Biochemist: The target is a bacterial mRNA interferase, a type of enzyme that cuts messenger RNA, and we start from a 63-residue minibinder.

Target: MTPTRGTVLLLDLDPTMGHEQRGLRPCIVVSDPEVAADQRFPLIGVVPVTRTAAVGALYPPLEAGSSGLTSRSYALIDHVRSVDKRRIRRSYGRIGNGEMAAIDEGLTLFLCLDGERRSSSGEADERGR

Starting binder: MPMKASLKERREMADEAKRIYKKYNVKELLKNKDYEIIYDIIKGYSDDFITIFVMGLGPVKRQ

A model of the two together, with the target as the first chain:
């Protein structure tokens, strides 16, 4: 029962982080599936989603459907985080390949994972055009 | 809540993650499935650094 990249999870985010409703948030799995599968590594990388519309390459849209998302949502790439796997409450389906590719592109730029391209303009990456 | 690290700080953390990958031979630790050691190496770092480090462990980055 190992979540793959693009899987929608319902995560229990600690109440100390919120002043309002609930700690349960949908999130997209973005970490390496081999690391995510191993019980000895406690963390999984996730990108939370929101129904609040947002514009930009850091906020790609995600359609409702077989993924388990009930309404059009937006990935919050600049909210990427590692969380303890014990926070997982439910696993749903997967987002589309095009949607995952958009998230991967934004993550690579936002987290500076593109390797030897550090000399290029970093400010453009933050704008998420 | 958004990641607190600025772009400059994220670049610095990515560079530091690369140094740590080399210093501790993390590629070999991954092949040997020594995940407890990998976690011990990073658990004292900030949440932002840990996120950047973990995202860099993917199969493409190990090449």
């Amino acid at each position: 029962m190992t979540p793959t990249r693009g899987t929608v999870l319902l995560l229990d985010l600690d109440p100390t982080m919120g002043h309002e409703q609930r700690g349960l948030r949908p999130c997209i799995v973005v970490s390496d599936p081999e690391v995510a599968a191993d019980q000895r590594f406690p963390l999984i990388g996730v990108v939370p989603v929101t129904r609040t519309a947002a514009v930009g390459a850091l906020y790609p849209p995600l359609e409702a459907g077989s993924s388990g998302l009930t309404s059009r949502s937006y990935a919050l790439i600049d909210h990427v985080r590692s969380v303890d796997k014990r926070r997982i409450r439910r696993s749903y389906g997967r987002i589309g390949n095009g949607e995952m590719a958009a998230i991967d592109e934004g993550l690579t730029l936002f987290l500076c994972l593109d390797g030897e391209r550090r000399s290029s303009s970093g400010e453009a990456d933050e704008r998420g055009r | 809540m958004p990641m607190k690290a600025s772009l400059k700080e994220r670049r610095e953390m990515a560079d530091e993650a690369k140094r740590i990958y080399k210093k501790y031979n993390v590629k070999e630790l991954l092949k040997n499935k020594d995940y407890e050691i990998i976690y011990d190496i990073i658990k004292g770092y900030s949440d932002d650094f840990i996120t950047i480090f973990v995202m860099g462990l993917g199969p493409v980055k190990r090449q």

Where do they meet?

Structural biologist: The target offers nonpolar residues, including V30, F41, L43, V80, F110 and L111, among charged ones such as D32, R40 and D78. The binder covers them with its N-terminal region and helices 3 and 4. All structures and outcomes here are computed, and none has been confirmed by experiment.

Biochemist: The template, our best design so far, rests Y35 against the target's D38, R40 and F41. What does Y35->P do?

Structural biologist: The modelled interaction holds steady. Proline still touches R40 and F41 but not D38, so the aromatic ring seems dispensable. We keep tyrosine.

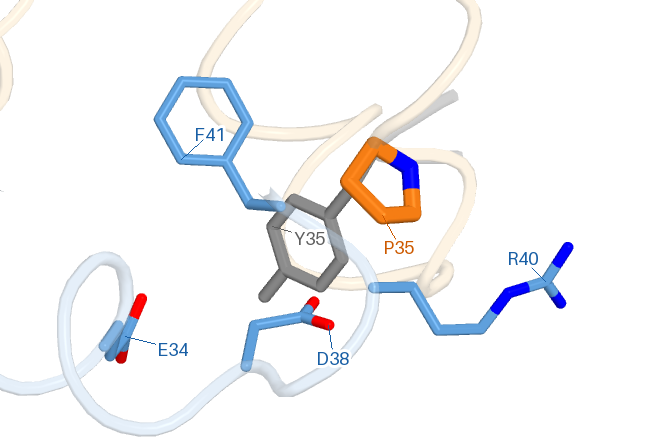
Y35->P near E34, D38, R40 and F41, with the old side chain gray, the new one orange and target residues blue. The close-ups each come from a single predicted structure, whose polar contacts are dashed; the text follows the consensus of the predictions, so the two can differ.

Biochemist: Binder T51 lies against target V80 and R81 and hydrogen-bonds to the backbone of S82. What about T51->L?

Structural biologist: That is a large predicted loss. Leucine still meets V80 and R81, but the hydrogen bond goes, the binder shifts, and its M3 loses target D78 and F110. The spot probably suits a small side chain with a hydroxyl. Threonine stays.

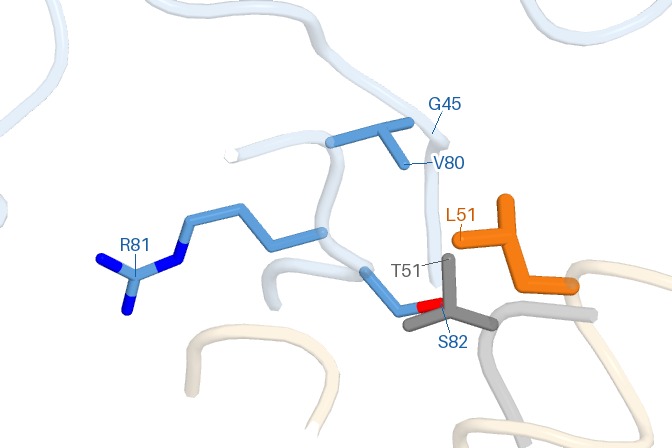
T51->L beside target G45, V80, R81 and S82.

Biochemist: Take M1->V with I52->G. M1 grazes the target's H79, and I52 sits against its L111.

Structural biologist: The modelled interaction gets much weaker, with no reliable placement for the binder, so both are dropped. Glycine removes a nonpolar side chain and may loosen helix 4, though the pair leaves the cause uncertain.

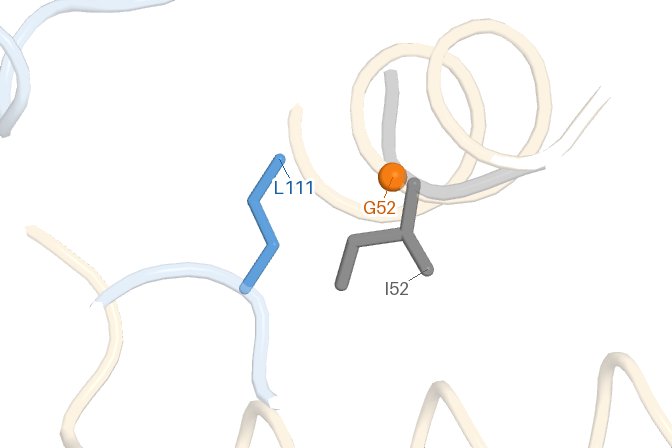
I52->G beside target L111.

Biochemist: And P2->K with E36->D? P2 contacts target H79, while E36 just brushes R40.

Structural biologist: Together they give a predicted gain and become the template. K2 touches target D78 and H79, forming a salt bridge with the first and a backbone hydrogen bond with the second. D36 settles against R40. Each puts a charge near its opposite, and either or both could be responsible.

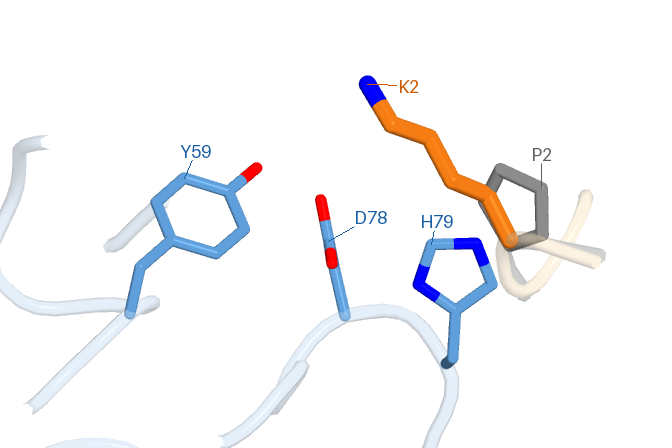
P2->K with target Y59, D78 and H79.

Biochemist: G58, in helix 4, hardly reaches the target's D32. What happens with G58->W?

Structural biologist: The modelled interaction gets stronger, and tryptophan is carried forward. Its ring lies against target R5, D32 and P33, probably covering surface that glycine leaves bare. Nearby, binder K61 gains salt bridges to D32 and E34, while P59 and V60 lose contacts.

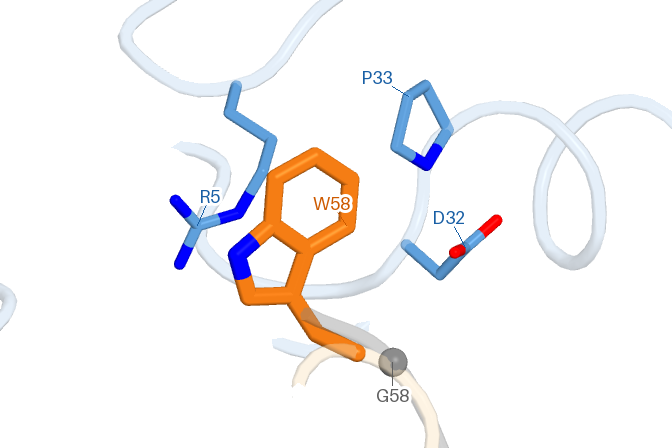
G58->W with target R5, D32 and P33.

Biochemist: Binder M55 nestles against target V30, S31 and L111. How does M55->I fare?

Structural biologist: It brings a predicted gain and joins the template. Isoleucine keeps those partners and adds G45 and V80, while binder K33 gains a salt bridge to E34. A compact, branched side chain likely fills this mostly nonpolar patch more snugly than flexible methionine.

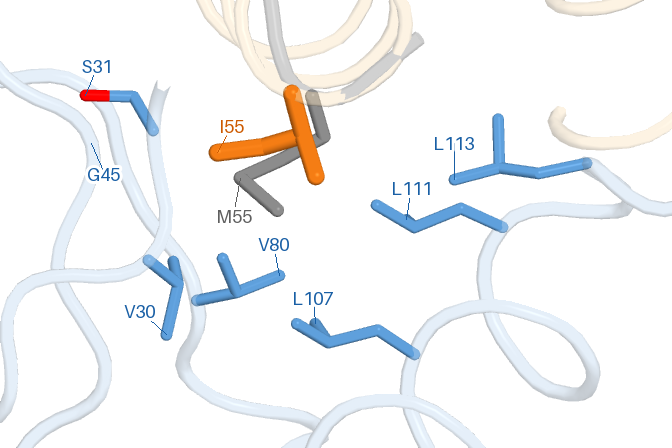
M55->I among target V30, S31, G45, V80, L107, L111 and L113.

Biochemist: The binder's Y35 now touches target E34, V35, D38 and F41. What about Y35->F?

Structural biologist: The prediction is essentially unchanged. Phenylalanine keeps all those neighbours, suggesting that the hydroxyl adds little. Tyrosine remains.

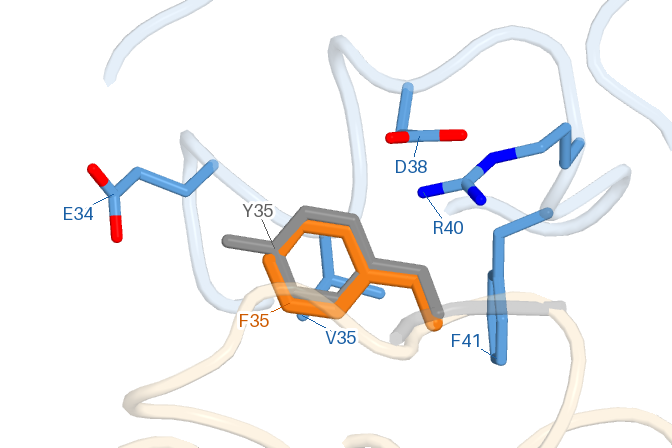
Y35->F near target E34, V35, D38, R40 and F41.

Biochemist: Consider M1->A with L7->M. The old residues only skim target H79 and C112, respectively.

Structural biologist: There is no real predicted change, and neither is adopted. A1 makes a backbone hydrogen bond to H79, which needs no particular side chain, and M7 remains at the fringe of C112.

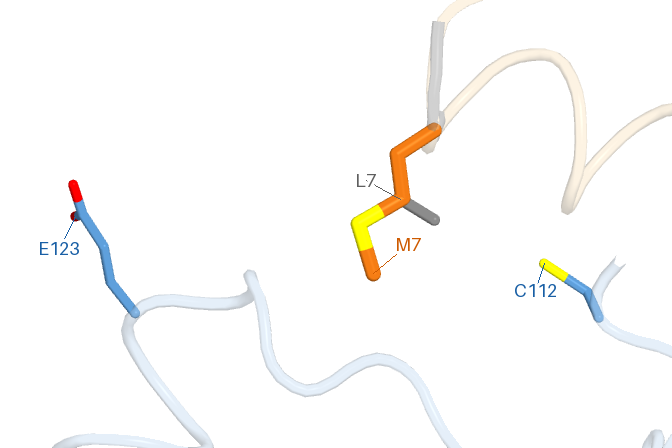
L7->M with target C112 and E123.

Biochemist: Binder L57 leans on the target's V35. What comes of L57->F?

Structural biologist: The modelled interaction gets weaker, so leucine stays. Phenylalanine keeps V35 and also reaches F41, so the contacts alone don't explain the loss. The rigid ring may simply fit less comfortably.

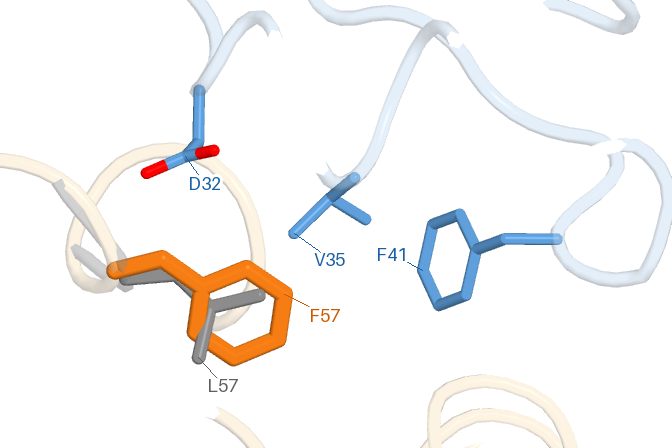
L57->F near target D32, V35 and F41.

Biochemist: What about R11->K with I42->V? R11 rests on target C112, and I42 lightly touches F41.

Structural biologist: The pair comes out level in the prediction and is not kept. K11 still meets C112, though it lies near the similarly charged R118, and V42 has no consistent target contact. Both replacements preserve the side chain's character, which may be why they are tolerated.

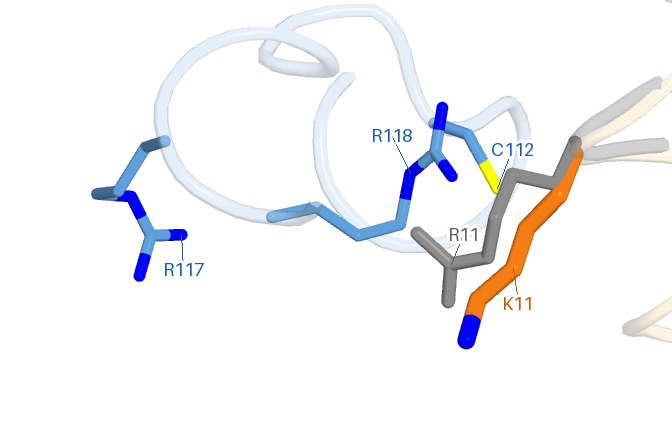
R11->K with target C112, R117 and R118.

Biochemist: And L7->A, where leucine has just that glancing contact with target C112?

Structural biologist: The modelled interaction is about the same. Alanine makes no lasting contact, and binder L57 slips off V35. With methionine also tolerated, position 7 seems to contribute little. The template is unchanged.

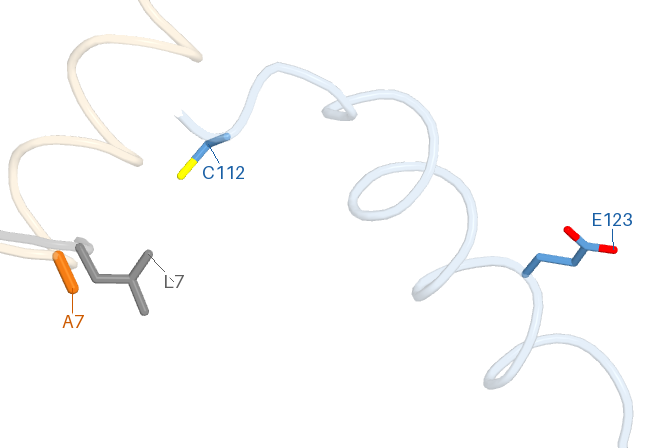
L7->A with target C112 and E123.

Biochemist: In this template, I52 only skirts the target's L111 and L113. What does I52->L do?

Structural biologist: It gives neither a predicted gain nor a loss, so isoleucine stays. Leucine sits more fully against both residues, and binder T51 adds a hydrogen bond to S82. Extra contacts evidently need not improve a design.

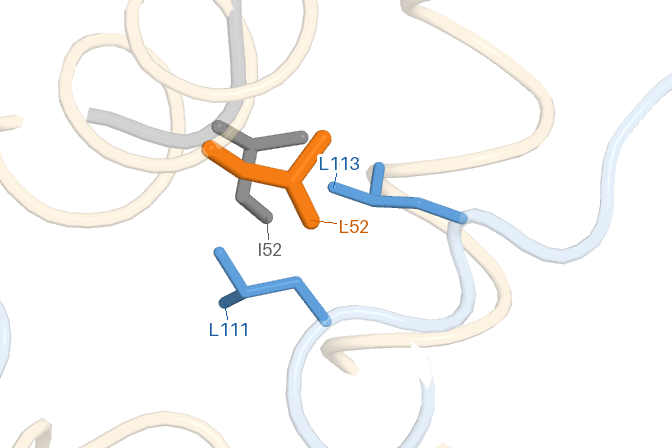
I52->L beside target L111 and L113.

Biochemist: Now pair R11->K with I38->E. Binder R11 contacts target C112, and I38 is at the edge of F41.

Structural biologist: The predicted loss is large, the binder has no dependable position, and both are discarded. Since K11 is tolerated alongside V42, suspicion falls on the glutamate. A charge there may be costly beside F41, or may disturb the binder's own packing.

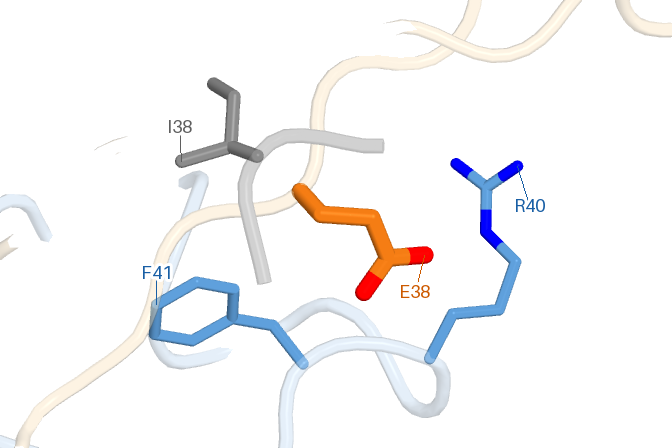
I38->E laid onto the template's pose, near target R40 and F41.

Biochemist: What about I52->V, given isoleucine's faint contact with target L111 and L113?

Structural biologist: The modelled interaction scarcely moves, and we keep isoleucine. Valine brushes the same residues, while binder R11 comes near the positive R117. Position 52 seems to accept any of these branched nonpolar side chains.

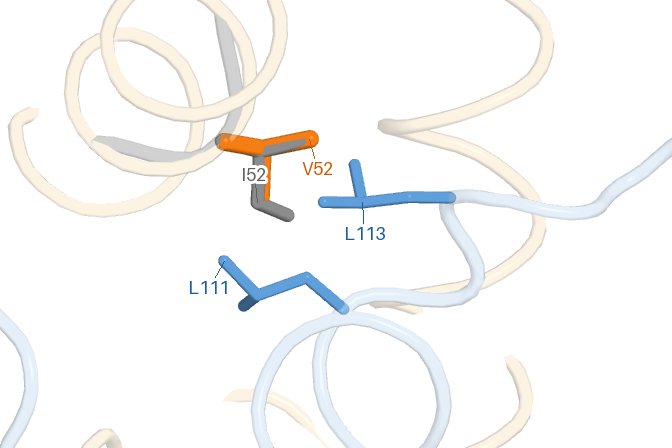
I52->V beside target L111 and L113.

Biochemist: Binder I50 makes marginal contact with target L43 and S82. How does I50->L do?

Structural biologist: The prediction stays flat, and so I50 remains. Leucine rests against L43, and binder T51 picks up a hydrogen bond to S82. The two isomers appear interchangeable here.

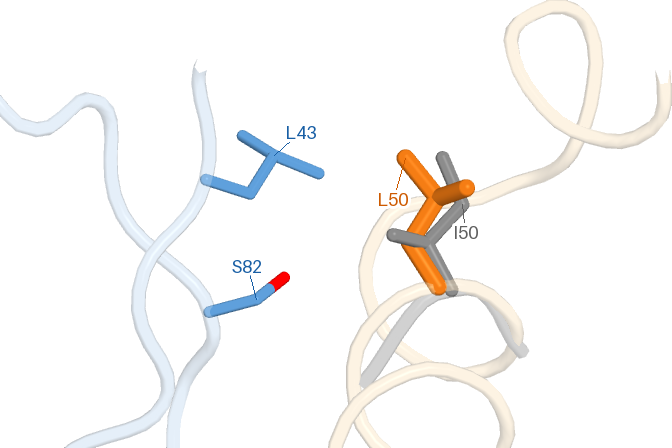
I50->L near target L43 and S82.

Biochemist: And K2->Y with I42->W? K2 lies against target D78 and H79, and I42 grazes F41.

Structural biologist: The modelled interaction gets far weaker, and neither is kept. Y2 touches only H79, W42 presses on F41, and the binder shifts. Its M3 loses the backbone hydrogen bond to D78, and its Y35 leaves E34 and V35. Lost charge, added bulk or both could be the cause.

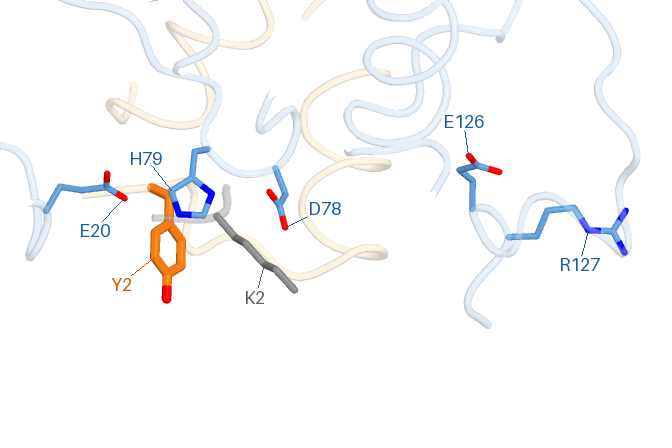
K2->Y with target E20, D78, H79, E126 and R127.

Biochemist: Which design is best overall?

Structural biologist: The one carrying P2->K, E36->D, G58->W and M55->I. It shows a large predicted gain over the start, and its interface is modelled with confidence.

Final binder: MKMKASLKERREMADEAKRIYKKYNVKELLKNKDYDIIYDIIKGYSDDFITIFVIGLWPVKRQ

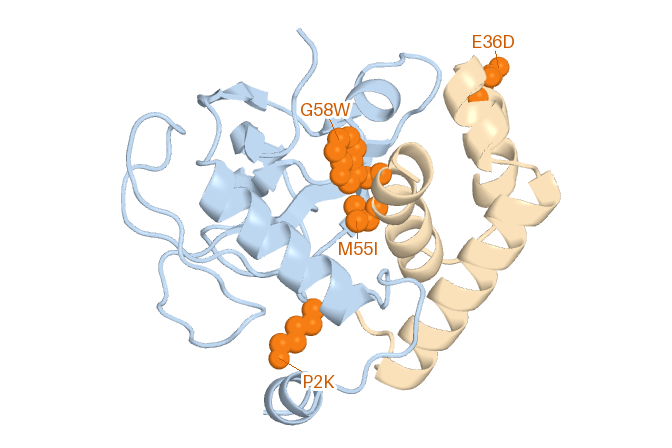
The final complex, with the target pale blue, the binder pale orange and side chains that differ from the start as orange spheres.

Biochemist: So what does this target want from a binder?

Structural biologist: The predictions favor a closely fitted helix 4. That means threonine at 51 to bond with the target's S82 backbone, isoleucine at 55 among V30, V80 and L111, leucine at 57 against V35, and tryptophan at 58 over R5, D32 and P33.

Around these, they favor complementary charges: binder D36 by R40, K33 and K61 by the acidic D32 and E34 patch, and K2 near D78, although K2 and D36 are only assessed together. Binder M3 and R10 hydrogen-bond to the backbone of target D78 and F110, and Y39 covers F41, P42 and L43, but no variant replaces them.

Binder positions 7, 35, 50 and 52 accept some variation. The predictions argue against leucine at 51 and phenylalanine at 57. Less certainly, because they come from paired replacements, they also warn against glycine at 52, glutamate at 38, and tyrosine at 2 combined with tryptophan at 42.